# Fitting a minibinder to a plant oxidoreductase domain

Let's begin with an arginine. It sat on a helix of our target, a Gfo/Idh/MocA-like oxidoreductase N-terminal domain-containing protein from flowering plants, offering a positive charge among greasy neighbours. Facing it was a 92-residue minibinder.

Here is the target: MANPSPPGIAILGAGIFVKTQYIPRLAEISDLVNLKAIWSRSEESAKGAVEVARKHFPGVECKWGDEGLNEIIQDTSILGVAVVIAGQTQVEMSLKMLKAGKHVLQGDFSTSLIRKECIFSCL

And here is the starting binder: GLEERFNKVLKEIKEKGVSKIKVKKDNNLITFTFFNFSKLSDEQKKEIFLDIQKLMIILIIALNGKLTIVSVKKVDEDGEEGLQITLEAKPQ

A model of the two together, with the target as the first chain:
């Protein structure tokens, strides 16, 4: 029998931290998870992050805007999302994803773990 | 296996300056205490948080269920300051 596919995740965010830190560290466990999509508000940013990610996750898709976000929400093969977006948008997006039934990982822990864990834990 | 991968990440965290890691499992609760965390540089803390995300991903896979953060707090244990993270696993 074929081995089961690794569970799917998406990254919400496509900034410099995602490209230089998050994707390379996630690639260290690419045999355990499948990065299915990277989302950003803009196509250009999402495309840039996808180019970095395809070296390790060849099937990763570029998603952007409200339409791309809804596609991630509705994709049942995506079990969880890493929310790597700065500022107040991170909280709103995390709540939206939790309500959609996704596991949520707040990807910029180093600058906000203590302030953000109350919101994450309440959900 | 997943246990070996999990232990490797714990070792990597210790190599980045955490003096001791305590892991306690009590029913559905998994508690990590990362000692000496407050004395680490911002860059060390950043690297360790990325490693913690790898641990959480490994746990989600191993448990095949929902994993939520119950608390994150600073503690004093064994005469050392630490960062304590408590997770709750729930079946889907």
């Amino acid at each position: 029998m074929a081995n089961p596919s690794p569970p799917g995740i998406a990254i919400l965010g496509a900034g410099i931290f995602v490209k230089t830190q998050y994707i390379p560290r996630l690639a260290e466990i690419s045999d355990l998870v499948n990065l299915k999509a990277i989302w950003s508000r803009s196509e250009e940013s999402a495309k840039g992050a996808v180019e970095v990610a395809r070296k390790h996750f060849p099937g990763v898709e570029c998603k952007w805007g409200d339409e791309g976000l809804n596609e991630i929400i509705q994709d049942t093969s995506i079990l969880g999302v890493a929310v790597v977006i700065a500022g107040q948008t991170q909280v709103e997006m995390s709540l939206k994803m939790l309500k959609a039934g996704k596991h949520v990982l707040q990807g910029d822990f180093s600058t906000s773990l203590i302030r953000k864990e109350c919101i994450f834990s309440c959900l | 296996g997943l246990e070996e991968r999990f232990n490797k990440v714990l070792k990597e965290i210790k190599e980045k300056g955490v003096s001791k890691i305590k892991v306690k499992k009590d029913n559905n609760l998994i508690t990590f205490t990362f000692f000496n965390f407050s004395k680490l540089s911002d860059e060390q803390k950043k690297e360790i948080f990325l490693d913690i995300q790898k641990l959480m991903i490994i746990l989600i896979i191993a448990l095949n269920g929902k994993l939520t953060i119950v608390s994150v707090k600073k503690v004093d244990e064994d005469g050392e300051e630490g960062l304590q993270i408590t997770l709750e696993a729930k079946p889907q």

Every structure and binding effect I describe was computed, and none was measured at the bench. The binder laid its second helix across that arginine, Arg25, and the target's Tyr22, Ile29 and Leu105. Each variant was built on the running best. Swaps are always in the binder, and the residues they touch are the target's.

## 1. D51W/V72N

Asp51, on helix 2, formed a salt bridge with Arg25, while Val72, on strand 3, rested against Leu113. With D51W/V72N applied, binding was predicted to weaken. No reliable pose emerged. Losing either the charge pair or the greasy contact could have been responsible.

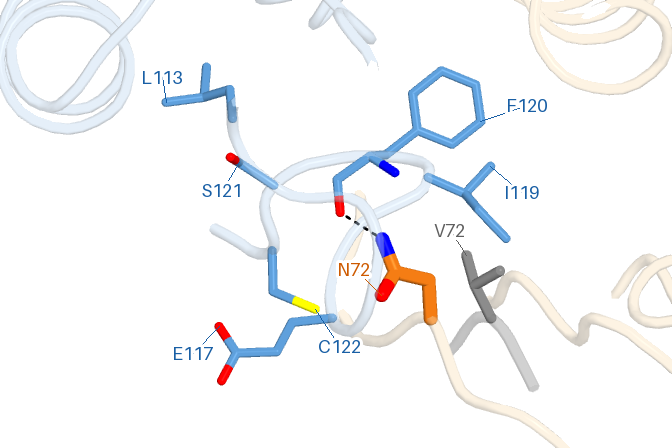
V72N near the target's Leu113 and Phe120, with the old side chain gray, the new one orange and target residues blue. The close-ups each come from a single predicted structure, whose polar contacts are dashed; the text goes by what most predictions agree on, which may be fewer bonds.

## 2. K46H/I58L

Both swaps fell on helix 2, where Lys46 lay against Phe17 and Gln21, and Ile58 against Leu32. In simulations, K46H/I58L was predicted to bind less favorably than the running best. Its placement was uncertain, so contacts cannot tell us why.

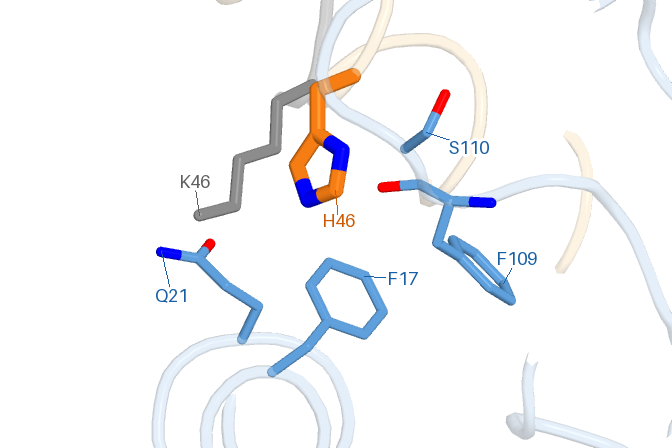
K46H beside the target's Phe17, Gln21 and Phe109.

## 3. Q53I/I61E

On the same helix, Gln53 hydrogen-bonded to Tyr22 and the backbone of Gln106, and Ile61 touched Pro7 and Leu32. Q53I/I61E was predicted to lower affinity. The complex had no dependable arrangement. Isoleucine cannot make those side-chain hydrogen bonds, and glutamate brings charge to a nonpolar patch, so both are suspects.

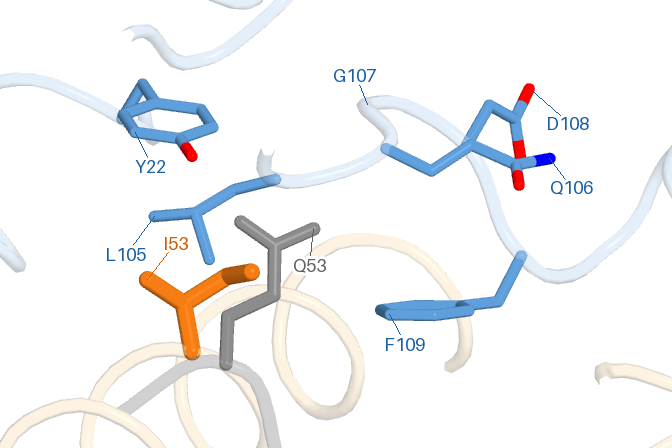
Q53I among the target's Tyr22, Gln106 and Phe109.

## 4. L2A

Leu2, on helix 1, leaned on Leu32. With L2A applied, binding was expected to strengthen greatly, and this became the running best. Alanine only grazed Leu32, and the pose shifted: the binder's Arg5, Phe37 and Asp42 reached the target's Ile29, Ile114 and Phe109, respectively. Trimming the leucine perhaps let the binder settle better.

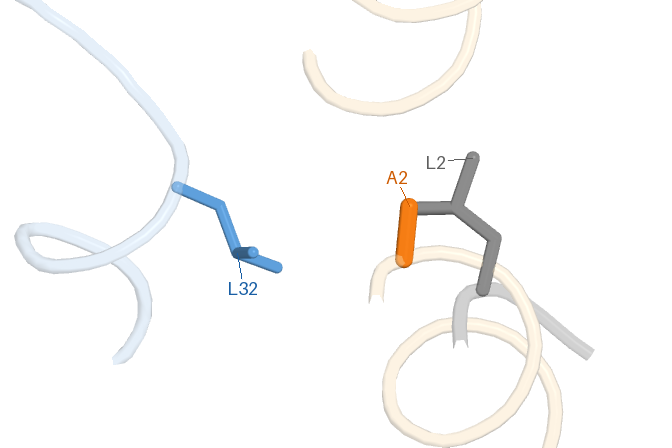
L2A next to the target's Leu32.

## 5. V72W

Back on strand 3, Val72 still touched Leu113. The V72W variant was predicted to bind less favorably than the running best. Tryptophan merely brushed Arg115 and Cys118, and the binder's Phe37 lost the target's Ile114. Valine's compact, nonpolar shape probably suited this spot better.

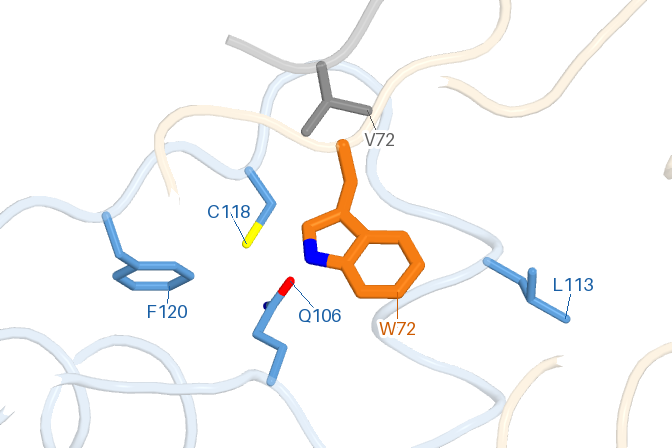
V72W near the target's Leu113, Cys118 and Phe120.

## 6. K66R/I69L

Along that strand, Lys66 lay against Gly101 and His103, while Ile69 had no lasting partner. K66R/I69L was predicted to enhance affinity, and both swaps were carried forward. Arg66 made a backbone hydrogen bond to His103, Leu69 lightly touched Leu113 and Cys122, and the binder's Leu83 met the target's Glu117. The strand may have seated better, though neither swap can claim the credit.

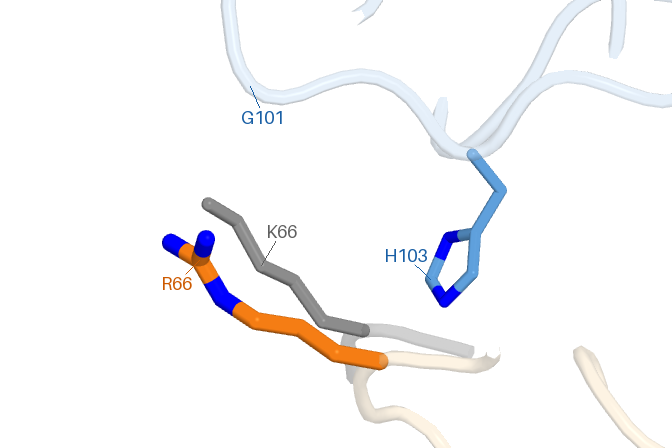
K66R beside the target's Gly101 and His103.

## 7. F37Y/S71A

Phe37, in a loop, rested on Ile114 and Glu117; Ser71, on strand 3, skimmed Phe120 and Ser121. With F37Y/S71A applied, predicted binding weakened sharply. The pose moved, and neither new residue held a contact. Adding a hydroxyl near greasy Ile114 may have hurt, but so might removing serine's.

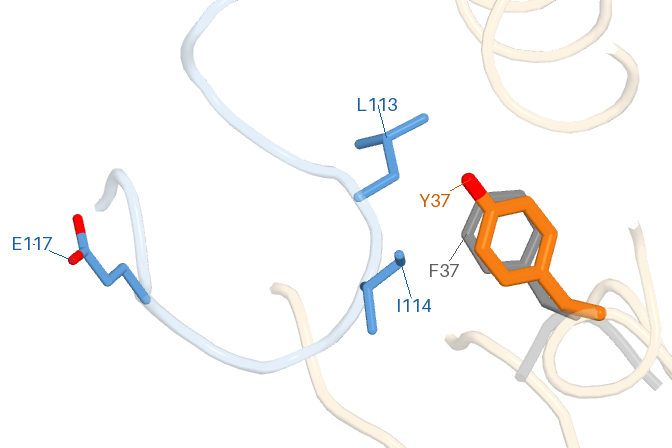
F37Y near the target's Leu113, Ile114 and Glu117.

## 8. L87F

Leu87, on strand 4, made no persistent contact with the target. In simulations, L87F was predicted to bind far less favorably than the running best. Phenylalanine found no partner either, yet the pose changed and the binder's Arg5 lost its hold on the target's Glu28 and Ile29. The bulkier ring may have disturbed the binder's own packing.

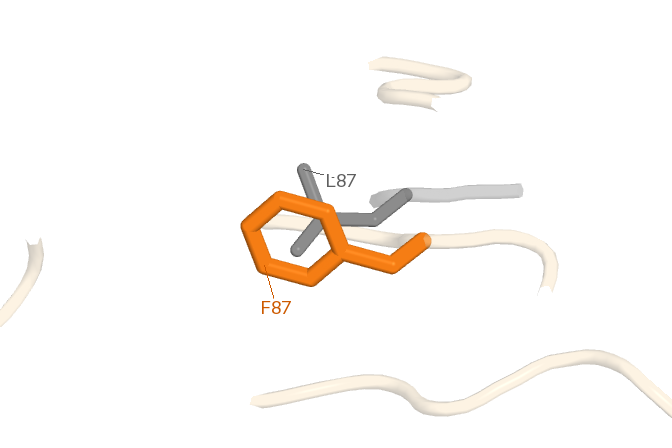
L87F, with no target residue close enough to draw.

## 9. R5K

Arg5, on helix 1, paired with Asp31, hydrogen-bonded to the Glu28 backbone, and lay across Ile29 and Leu32. R5K was predicted to lower affinity substantially. Yet lysine kept all those interactions. Farther away, contacts with the target's Phe109, Ile114 and Arg115 disappeared while others formed, so the local chemistry leaves this result unexplained.

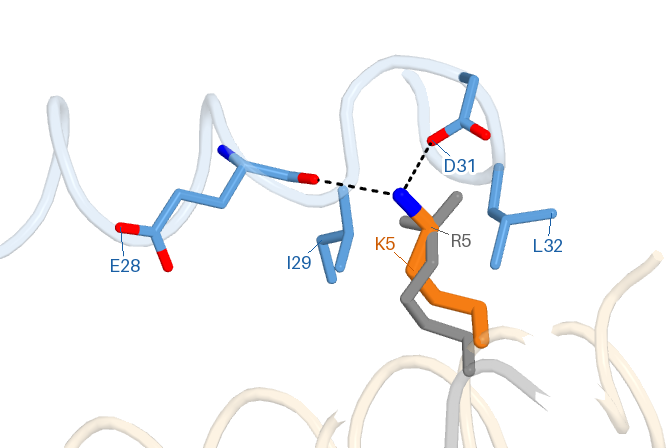
R5K among the target's Glu28, Ile29, Asp31 and Leu32.

## 10. I61M

Ile61, on helix 2, now nestled against Pro7, Leu32 and Val33. With I61M applied, binding was expected to weaken considerably. Methionine kept Val33 and reached Gly8, but left Pro7 and Leu32 as the binder shifted. This patch seemed to need isoleucine's shape as well as its greasiness.

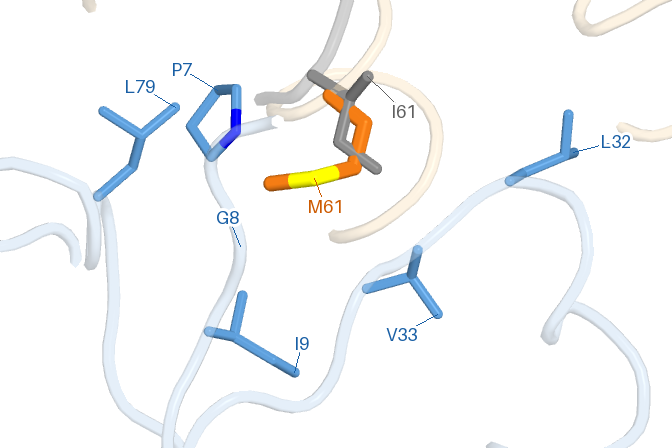
I61M among the target's Pro7, Gly8, Leu32 and Val33.

## 11. I60N/V72M

Ile60, on helix 2, covered His103 and Leu105. Val72 touched Leu113 and shared a backbone hydrogen bond with Phe120. I60N/V72M was computed to bind far less favorably than the running best. No trustworthy pose was found. A polar amide against Leu105, or the loss of strand-friendly valine, could account for that.

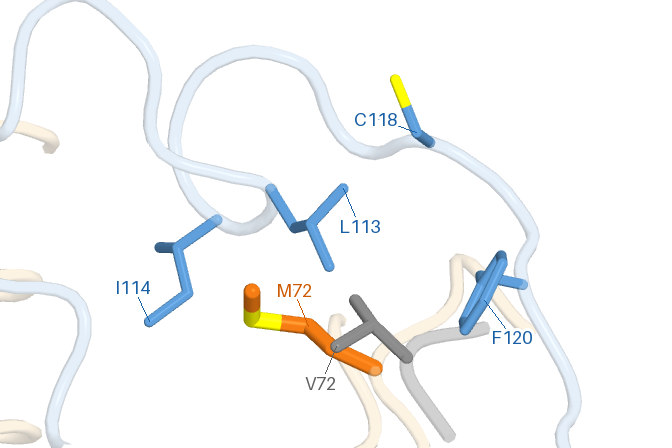
V72M laid onto the earlier design's pose, near the target's Leu113, Ile114 and Phe120.

## 12. F49Y

Phe49, on helix 2, was surrounded by Phe17, Gly107, Asp108, Phe109, Ser112 and Ile114. F49Y was predicted to lower affinity. The binder moved, and tyrosine retained only Phe109. The pocket apparently had little room for an added hydroxyl.

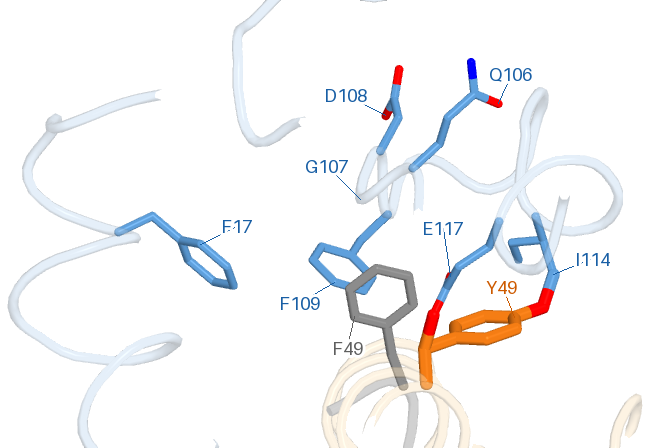
F49Y among the target's Phe17, Gly107, Asp108, Phe109 and Ile114.

## 13. K54R/I85Q

Lys54, on helix 2, bridged to Glu28 and touched Ile29, close to the like-charged Arg25. Ile85, on strand 4, met Ile114. With K54R/I85Q applied, predicted binding fell steeply. The pose was unresolved. Arginine might have crowded Arg25, or polar glutamine might have spoiled the packing at Ile114.

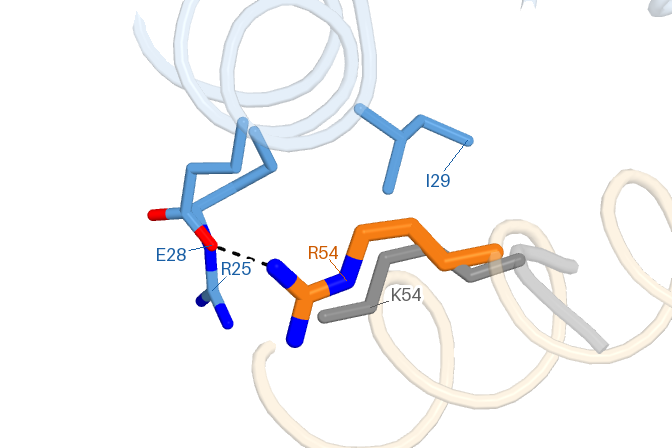
K54R beside the target's Arg25, Glu28 and Ile29.

## 14. E47Y/I61V

On helix 2 again, Glu47 held Arg25 through a salt bridge and a backbone hydrogen bond, while Ile61 met Pro7, Leu32 and Val33. The E47Y/I61V variant was predicted to bind much less favorably than the running best. In a shifted pose, tyrosine lay on Gln21 and Arg25 without a charge to offer, and valine reached only Pro7. Either loss could have mattered.

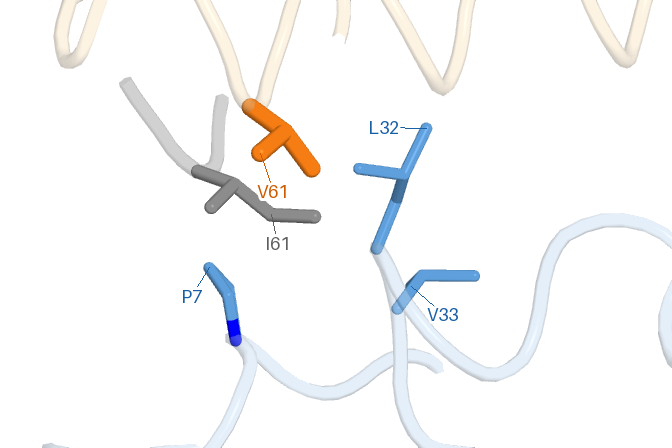
I61V near the target's Pro7, Leu32 and Val33.

## 15. S38R/A62H

Ser38, in a loop, glanced off Glu117, and Ala62, on helix 2, had no stable contact. S38R/A62H was predicted to enhance affinity and became the running best. Arg38 found no regular partner, but His62 hydrogen-bonded to the Leu32 backbone. The binder's Ile57 also traded the target's Ile29 for Leu26. The new hydrogen bond is a plausible reason, though histidine was never tested alone.

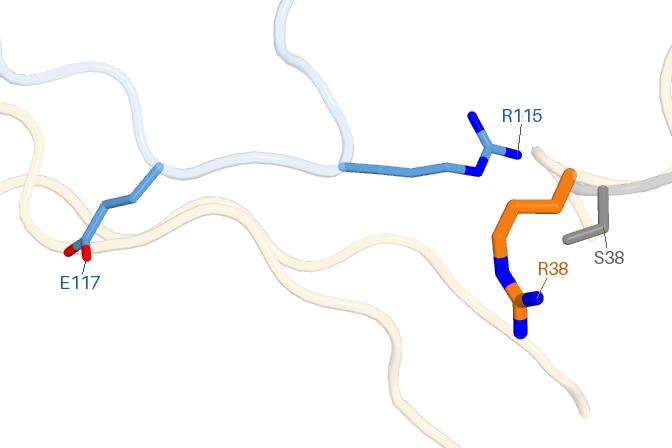
S38R near the target's Arg115 and Glu117.

## 16. K54N

Lys54 still paired with Glu28 and touched Ile29, with Arg25 nearby. With K54N applied, binding was expected to weaken markedly. Asparagine kept Ile29 and hydrogen-bonded to the Arg25 backbone, but the salt bridge was gone. Lysine's pairing with Glu28 probably outweighed any repulsion from Arg25.

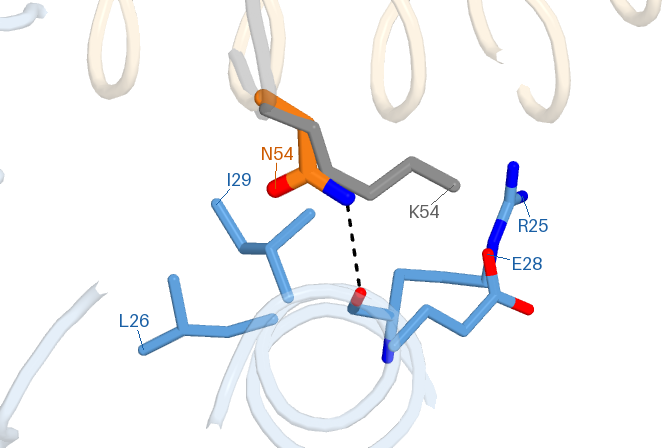
K54N beside the target's Arg25, Glu28 and Ile29.

## What this target wants

The overall best was variant 15, carrying L2A/S38R/A62H/K66R/I69L. Its interface was modelled with confidence, and it was predicted to bind far better than the start.

Here is its sequence: GAEERFNKVLKEIKEKGVSKIKVKKDNNLITFTFFNFRKLSDEQKKEIFLDIQKLMIILIIHLNGRLTLVSVKKVDEDGEEGLQITLEAKPQ

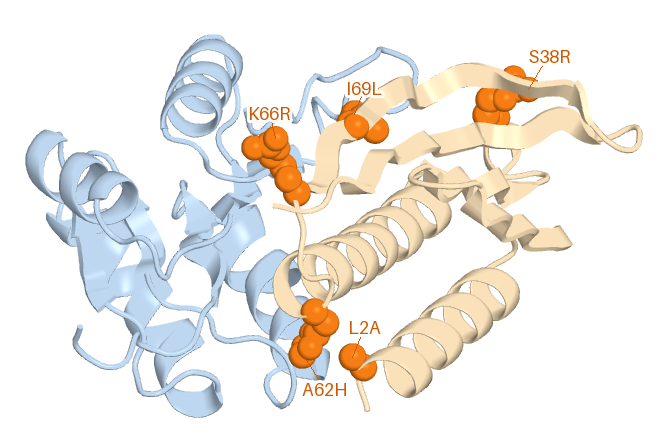
The final complex, with the target pale blue, the binder pale orange and side chains that differ from the start as orange spheres.

The predictions favored an interface carried by binder helix 2. Around our opening arginine, that meant acidic Glu47 and Asp51 facing Arg25, with Lys54 paired to the target's Glu28. Binder Gln53 supplied hydrogen bonds to Tyr22 and Gln106. Nonpolar packing came from the binder's Phe49 against Phe109, Leu50 against Phe17 and Tyr22, Ile57 and Ile60 against Leu105, and Ile61 against Val33. Several of these were changed only in pairs or not at all, so their individual importance is less certain.

At the binder's edges, the predictions favored small alanine at position 2, arginine at 5 facing the target's Asp31, and compact valine at 72. The two retained pairs brought backbone hydrogen bonds to the target's Leu32 and His103.

The predictions argued against extra bulk at binder positions 72 and 87, a hydroxyl on Phe49, and giving up the charge at 54. Even the conservative R5K and I61M were predicted to cost a great deal, so matching charge or greasiness alone was not enough.